# Fitting a nanobody to a mixed nonpolar and charged site

How can one binder cover a greasy patch while satisfying charges of both signs beside it? That was the problem posed by this site on a nonstructural protein from an unclassified member of the Microviridae. Hydrophobic strand residues lay next to a helix and loop bearing arginines and acids, groups that are costly to strip of water unless they receive a partner.

The target sequence was: MTQRAVLAVFDSAVQAYGQPIFVAHVGAGVRSFQDEVQRPAQDNSLHMHSEDYHLSHIADYDEETGAFTVPREGVRVLIRGKDVPKKEHQA

The starting nanobody (VHH) was: QVKLQESGGGLVQPGGSLRLSCASSVPFFDLIYRGWYRQAPGKQRELVAGITILKRINYADSVKGRFTISRDDAKNTVFLQMNSLTTEDTAVYYCNARSISDDVYYDYWGQGTQVTVSS

Predicted structure:
């Protein structure tokens, strides 16, 4: 695979994206984001303030050329924290 | 398919430190999660620390402030720095990695490394 998706989490409380992350597939990032939103912990801001966050696909990176490209329709929201199903408290 | 190789376990006195290493046969971006778990005799396996592909870190409450997970992307290696060890930390420590394909999670485990805290 010569192309990597570049994702970032947007924090609306500060109106900025965090560090860009390379993933092999956008689905891996989406699942990791969902799992973290659903993990109850006092120091987990994605869980405690899920309504402030969304995960976006911000670019693609071509490993053969070194080129970054922006998706044709621009930066795309993959999933919002508020739209992740809530889980019951786990034992 | 994914091979994990642990090192760094051993015998240490209370108050001491150890650093565990776990090398992976694949790069970090091929895995959604890397973690450390432990199991003491007669106890269930429990999470110690984990780091996700989005660089989110989680620690068990019992190790917060004493243990630090970190990674070296060039070596595809995750570390667990364990400080201020007590006898309650005695266990087999397992490296874990998780991938996802077609909405199915796949977990990979190392063989385990014994950590013994004893005077």
């Amino acid at each position: 695979m010569t192309q990597r998706a570049v994702l970032a989490v947007f924090d609306s409380a500060v109106q900025a994206y965090g560090q860009p992350i390379f993933v092999a597939h956008v689905g891996a990032g989406v699942r990791s984001f969902q799992d973290e939103v659903q993990r109850p912990a006092q120091d987990n801001s994605l869980h405690m303030h899920s309504e402030d966050y969304h995960l976006s696909h911000i670019a693609d990176y071509d490993e053969e050329t070194g080129a970054f490209t922006v998706p044709r329709e621009g930066v795309r929201v993959l999933i919002r924290g508020k739209d992740v199903p809530k889980k019951e408290h786990q034992a | 398919q994914v091979k994990l190789q642990e090192s760094g376990g051993g015998l240490v006195q209370p108050g001491g430190s150890l650093r565990l290493s776990c090398a992976s046969s694949v790069p970090f971006f091929d895995l959604i999660y890397r973690g450390w778990y432990r199991q003491a005799p007669g106890k269930q396996r429990e999470l110690v620390a984990g780091i996700t592909i989005l660089k989110r870190i989680n620690y068990a409450d019992s190790v917060k402030g004493r243990f630090t997970i970190s990674r070296d992307d060039a070596k595809n290696t995750v570390f667990l720095q364990m400080n201020s060890l007590t006898t309650e930390d005695t266990a087999v420590y397992y490296c874990n990695a998780r991938s996802i394909s077609d909405d199915v999670y796949y977990d990979y485990w190392g063989q385990g490394t014994q950590v013994t805290v004893s005077s």

All structures and effects described here came from computation, with none measured in the laboratory. Residues were numbered sequentially along each chain, without an antibody scheme. Each mutant was built on and compared with the best design so far, called the template, and every swap was in the binder.

## CDR1 and CDR2 around the nonpolar patch

The CDR1 swap F29→I ranked lower than the starting template. The phenylalanine had rested against target R4 and V23, while its backbone hydrogen-bonded to that of target A24. The mutant could not be placed reliably, so a loss of ring contact in this setting was only a possible explanation.

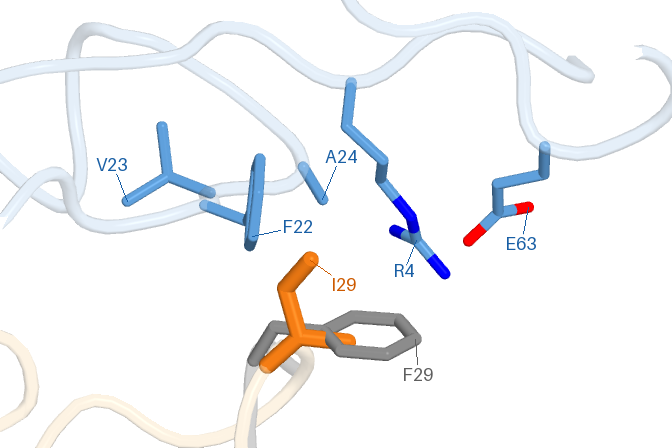
F29→I near target R4, V23 and A24, with the old side chain gray, the new one orange and target residues blue. Each close-up shows one of several predicted models, with close polar atoms joined by dashes; the description keeps to bonds found in a majority of the models.

In CDR2, I53→V/N58→D was disfavored by the calculation. Binder I53 had touched target V23, and binder N58 had hydrogen-bonded to target R39. Valine keeps a branched hydrocarbon and aspartate could pair with arginine, so the old contacts did not explain the result, and no dependable new structure emerged.

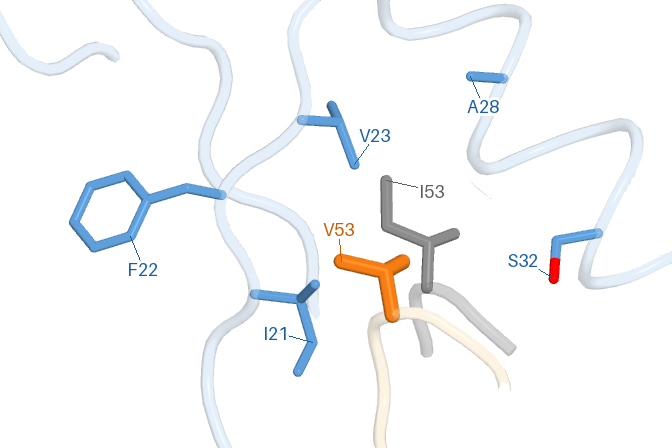
I53→V laid onto the template's pose, near target I21, V23 and A28.

With F29→L/I53→E/L54→F/R56→N, predicted affinity decreased. In the template, CDR2 residue L54 had nestled among target I21, S32, F33 and L55. The mutant's placement was uncertain. A ring may have crowded that pocket, or glutamate may have suited nonpolar target V23 poorly, but no single swap could be blamed.

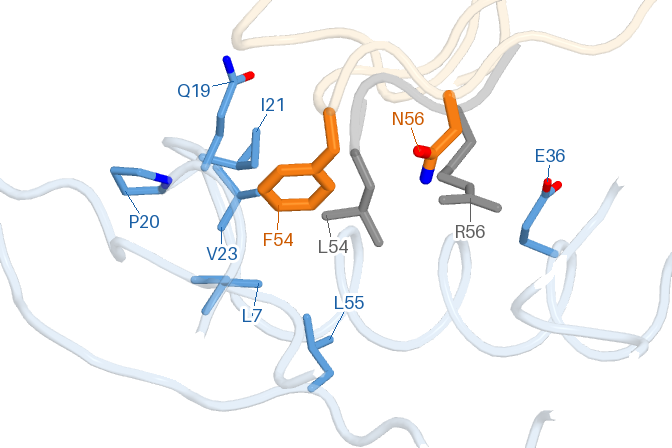
L54→F and R56→N overlaid on the template's pose, with target I21, E36 and L55.

The mutant I53→L/R56→H/I57→N/Y105→F ranked below the template and gave no trustworthy pose. Binder R56 had hydrogen-bonded to target S45, and Y105 in CDR3 to target D35. Histidine has less reach than arginine and phenylalanine lacks tyrosine's hydroxyl, so these polar contacts may have been given up without compensation.

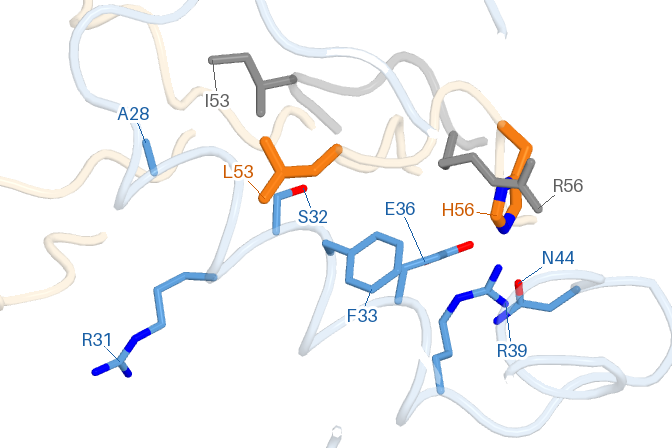
I53→L and R56→H laid onto the template's pose, near target A28, S32 and E36.

Combining I32→V/L54→Y was predicted to destabilize the complex. Binder I32, in CDR1, had leaned on target A28 in the helix. Although the new arrangement was unresolved, valine might have fallen short of that small side chain, while tyrosine might have been too bulky or polar for the leucine's pocket.

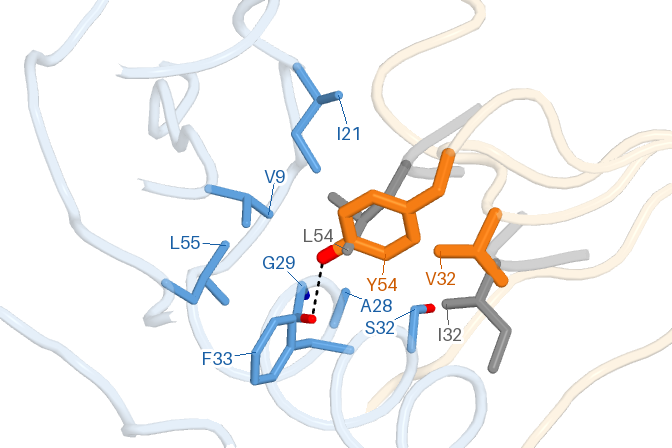
L54→Y and I32→V with target I21, A28, F33 and L55.

The calculation disfavored L54→G/R56→H/N58→E, leaving the starting design as the template. These CDR2 side chains had spanned the site from the hydrophobic pocket to target L46 and R39. Glycine would presumably have left the pocket empty, though the lack of a reliable model and the accompanying swaps kept the cause open.

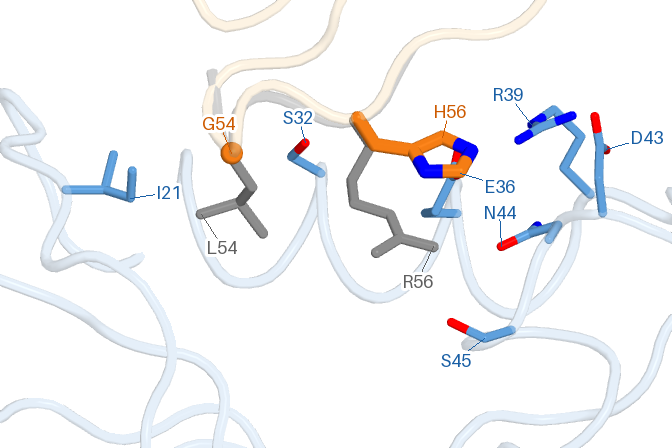
L54→G and R56→H overlaid on the template's pose, with target I21, S32, E36 and S45.

## CDR2 along the target helix

On its own, R56→F ranked higher and became the template. The arginine had lain against target E36 and L46 and hydrogen-bonded to target S45. Phenylalanine kept the packing and gave up the hydrogen bond. This suggested that covering the leucine and the glutamate's hydrocarbon stem with a rigid ring was worth more than supplying a positive charge.

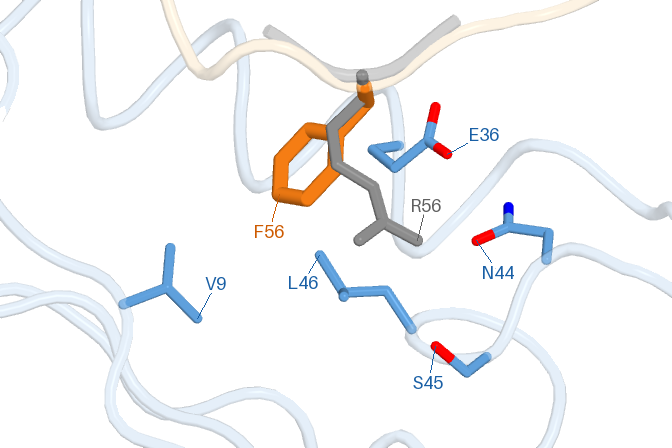
R56→F beside target E36, S45 and L46.

Predicted affinity decreased sharply with K55→R/F56→M. Binder K55 had rested on target I21, and binder F56 on target E36 and L46. No credible pose was found. Flexible methionine may have been a poor substitute for a flat ring, but the bulkier charged group next door could also have contributed.

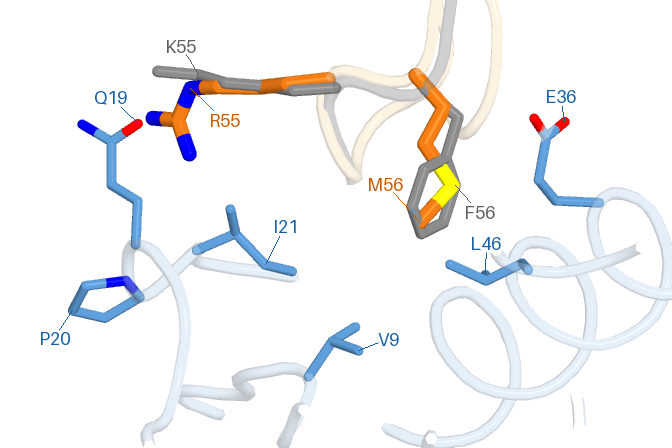
F56→M and K55→R with target I21, E36 and L46.

The CDR2 pair T52→S/I57→L was favored by the calculation, and both swaps were carried forward. Threonine had only grazed target S32, whereas serine hydrogen-bonded to it. Binder position 57 went from brushing target R39 to forming a backbone hydrogen bond with it, and binder L54 gained contact with target G29. Both swaps removed a branch near the backbone, which perhaps let the loop settle closer.

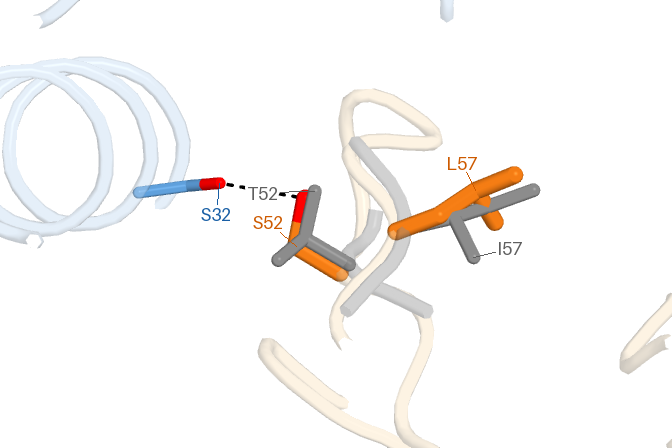
I57→L and T52→S with target S32.

Tested alone, I53→V left the ranking essentially unchanged and was not adopted. Valine touched target V23 just as isoleucine had, although binder I100 in CDR3 lost its contact with target A28. The extra carbon of isoleucine at position 53 apparently mattered little.

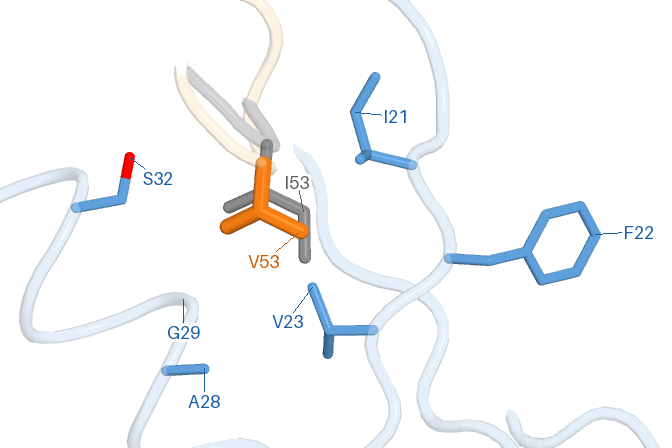
I53→V among target I21, V23 and A28.

## The pocket and the charged residues beside it

The mutant L54→Y/Y105→S ranked far lower, and its binding geometry was undetermined. Binder L54 had filled the pocket lined by target I21, G29, S32, F33 and L55, while binder Y105 had hydrogen-bonded to target R31 and D35. Tyrosine at 54 again accompanied a loss, consistent with a pocket of limited size, though the short serine may also have lost the polar contacts.

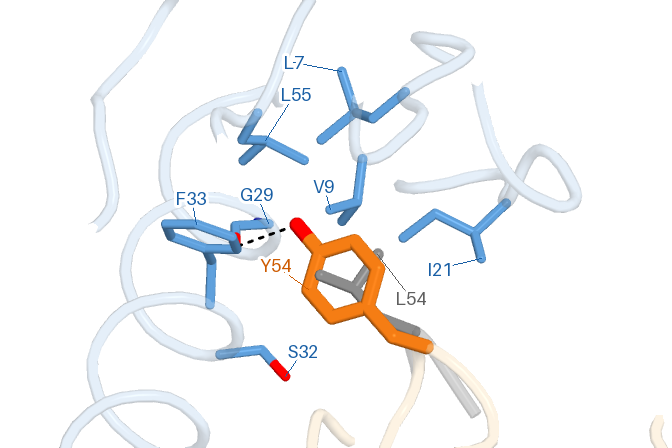
L54→Y with target I21, G29, S32, F33 and L55.

Together, I53→V/I100→L/Y105→D were predicted to stabilize the complex, and all entered the template. Aspartate replaced the tyrosine's hydrogen bonds with a salt bridge to target R31, and binder D103 gained a backbone hydrogen bond to the same arginine. Binder position 100 still touched R31 but shifted from target A28 to G27, while valine stayed on target V23. Since I53→V alone had been neutral, the gain probably involved the CDR3 swaps, whose shares could not be separated.

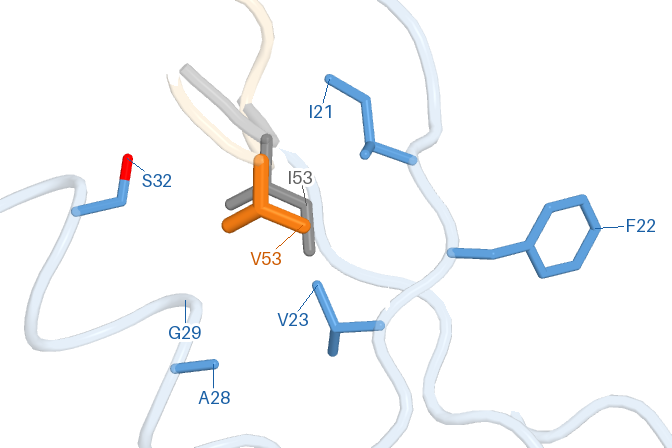
I53→V near target V23, A28 and G29.

For F56→L/L100→A/D105→I, predicted affinity decreased steeply. The swaps removed the ring covering target S32, E36 and L46, shortened the side chain on target G27, and took away the acid paired with target R31. Any of these losses could have mattered, and the modelled complex was too uncertain to distinguish them.

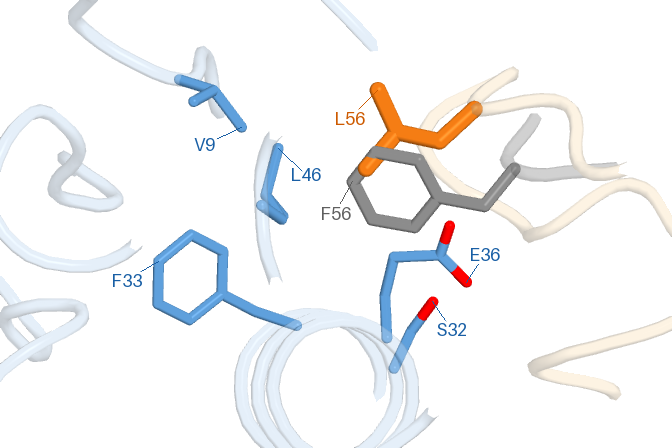
F56→L with target S32, E36 and L46.

The calculation favored D30→E/N58→D, which became the template. In CDR1, position 30 only skimmed target A24 before and after. Aspartate at 58 stayed against target R39 and turned a hydrogen bond into a salt bridge. In CDR3, binder R98 gained a salt bridge to target D35, while L100 lost contact with target R31. Better charge pairing was a plausible reason for the gain. N58→D had earlier belonged to a lower-ranked mutant, so its value seemed to depend on its surroundings.

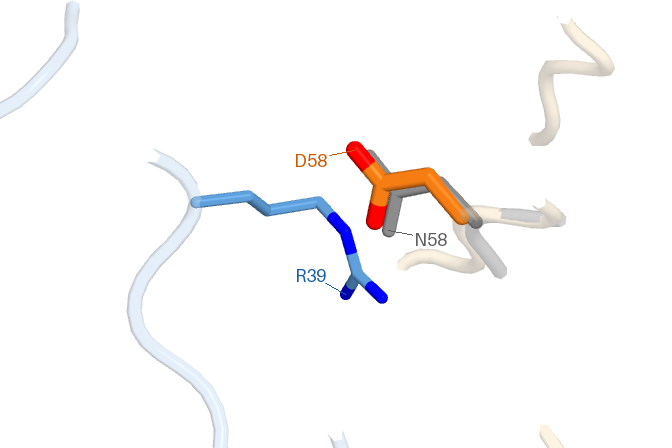
N58→D beside target R39.

## CDR1 and its neighboring loops

The combination E30→Y/V53→G/K55→M/R98→H was strongly disfavored and could not be positioned with confidence. Glycine removed the side chain that had met target V23, and histidine, short and mostly uncharged, was unlikely to preserve the salt bridge to target D35. The effects of tyrosine near target A24 and methionine near target I21 remained unknown.

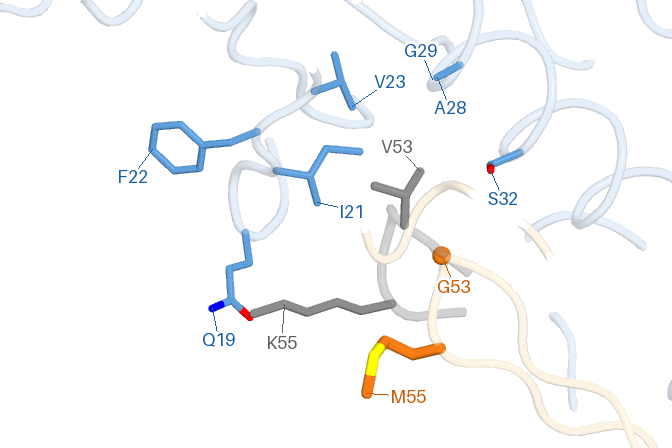
V53→G and K55→M with target Q19, I21 and V23.

A large destabilization was predicted for F29→P/V53→E/F56→N. Binder F29 had contacted target R4, F22, V23 and A24, with a backbone hydrogen bond to A24. Proline restricts the backbone and lacks an amide hydrogen, so it may have disturbed that pairing. The other swaps put polar groups where nonpolar ones had packed. No reliable structure was available to check either idea.

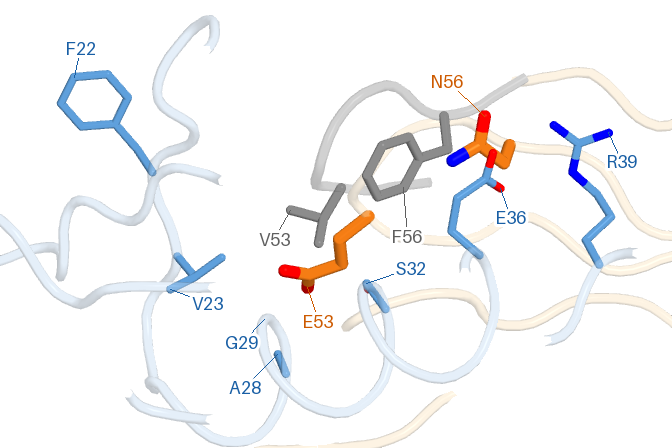
F56→N and V53→E with target V23, S32 and E36.

With F29→I/Y33→S/R98→K/D103→G, predicted affinity increased, and the swaps were kept. Isoleucine lost contact with target F22 but retained target R4, V23 and A24, including the backbone hydrogen bond. Binder position 33, in CDR1, made no lasting target contact in either form, and lysine preserved the salt bridge to target D35.

Glycine at 103 formed a backbone hydrogen bond to target R31, which the aspartate had by then scarcely touched, and binder D105 gained packing against that arginine. A more flexible CDR3 may have fitted around it better. F29→I had ranked lower alone on the starting design, so here it could have been helpful or merely offset by the other swaps.

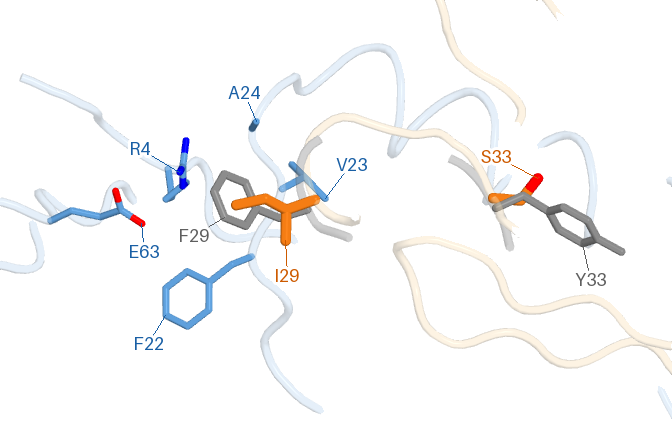
F29→I and Y33→S with target R4, F22, V23 and A24.

## The interface as a whole

This last mutant was the best design overall, ranking far higher than the start with a confidently predicted interface. Its sequence was: QVKLQESGGGLVQPGGSLRLSCASSVPFIELISRGWYRQAPGKQRELVAGISVLKFLDYADSVKGRFTISRDDAKNTVFLQMNSLTTEDTAVYYCNAKSLSDGVDYDYWGQGTQVTVSS

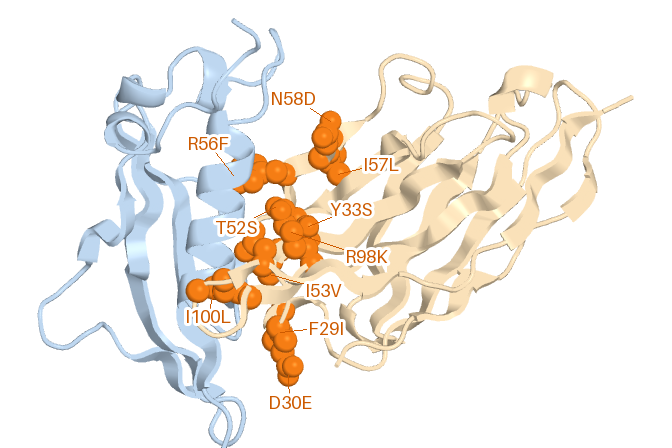
The final complex, with the target pale blue, the binder pale orange and side chains that differ from the start as orange spheres.

The predictions favored a nonpolar center built on CDR2: leucine at binder position 54 in the pocket by target I21 and F33, an aromatic ring at 56 over target E36 and L46, and valine or isoleucine at 53 against target V23. In CDR1, a hydrophobic residue at 29 with its backbone paired to target A24 extended this surface, as did I32 on the helix.

Around that center, the favored designs matched polar partners. Binder aspartates at 58 and 105 met target R39 and R31, respectively, lysine or arginine at 98 met target D35, and serine at 52 met target S32. Binder L57 and G103 added backbone hydrogen bonds to the target arginines.

The calculation disfavored mutants with a ring or glycine at 54, glutamate or glycine at 53, proline at 29, or the loss of F56 or an established salt bridge. Those warnings all came from combined swaps, so they marked patterns to avoid without fixing the cost of any one residue.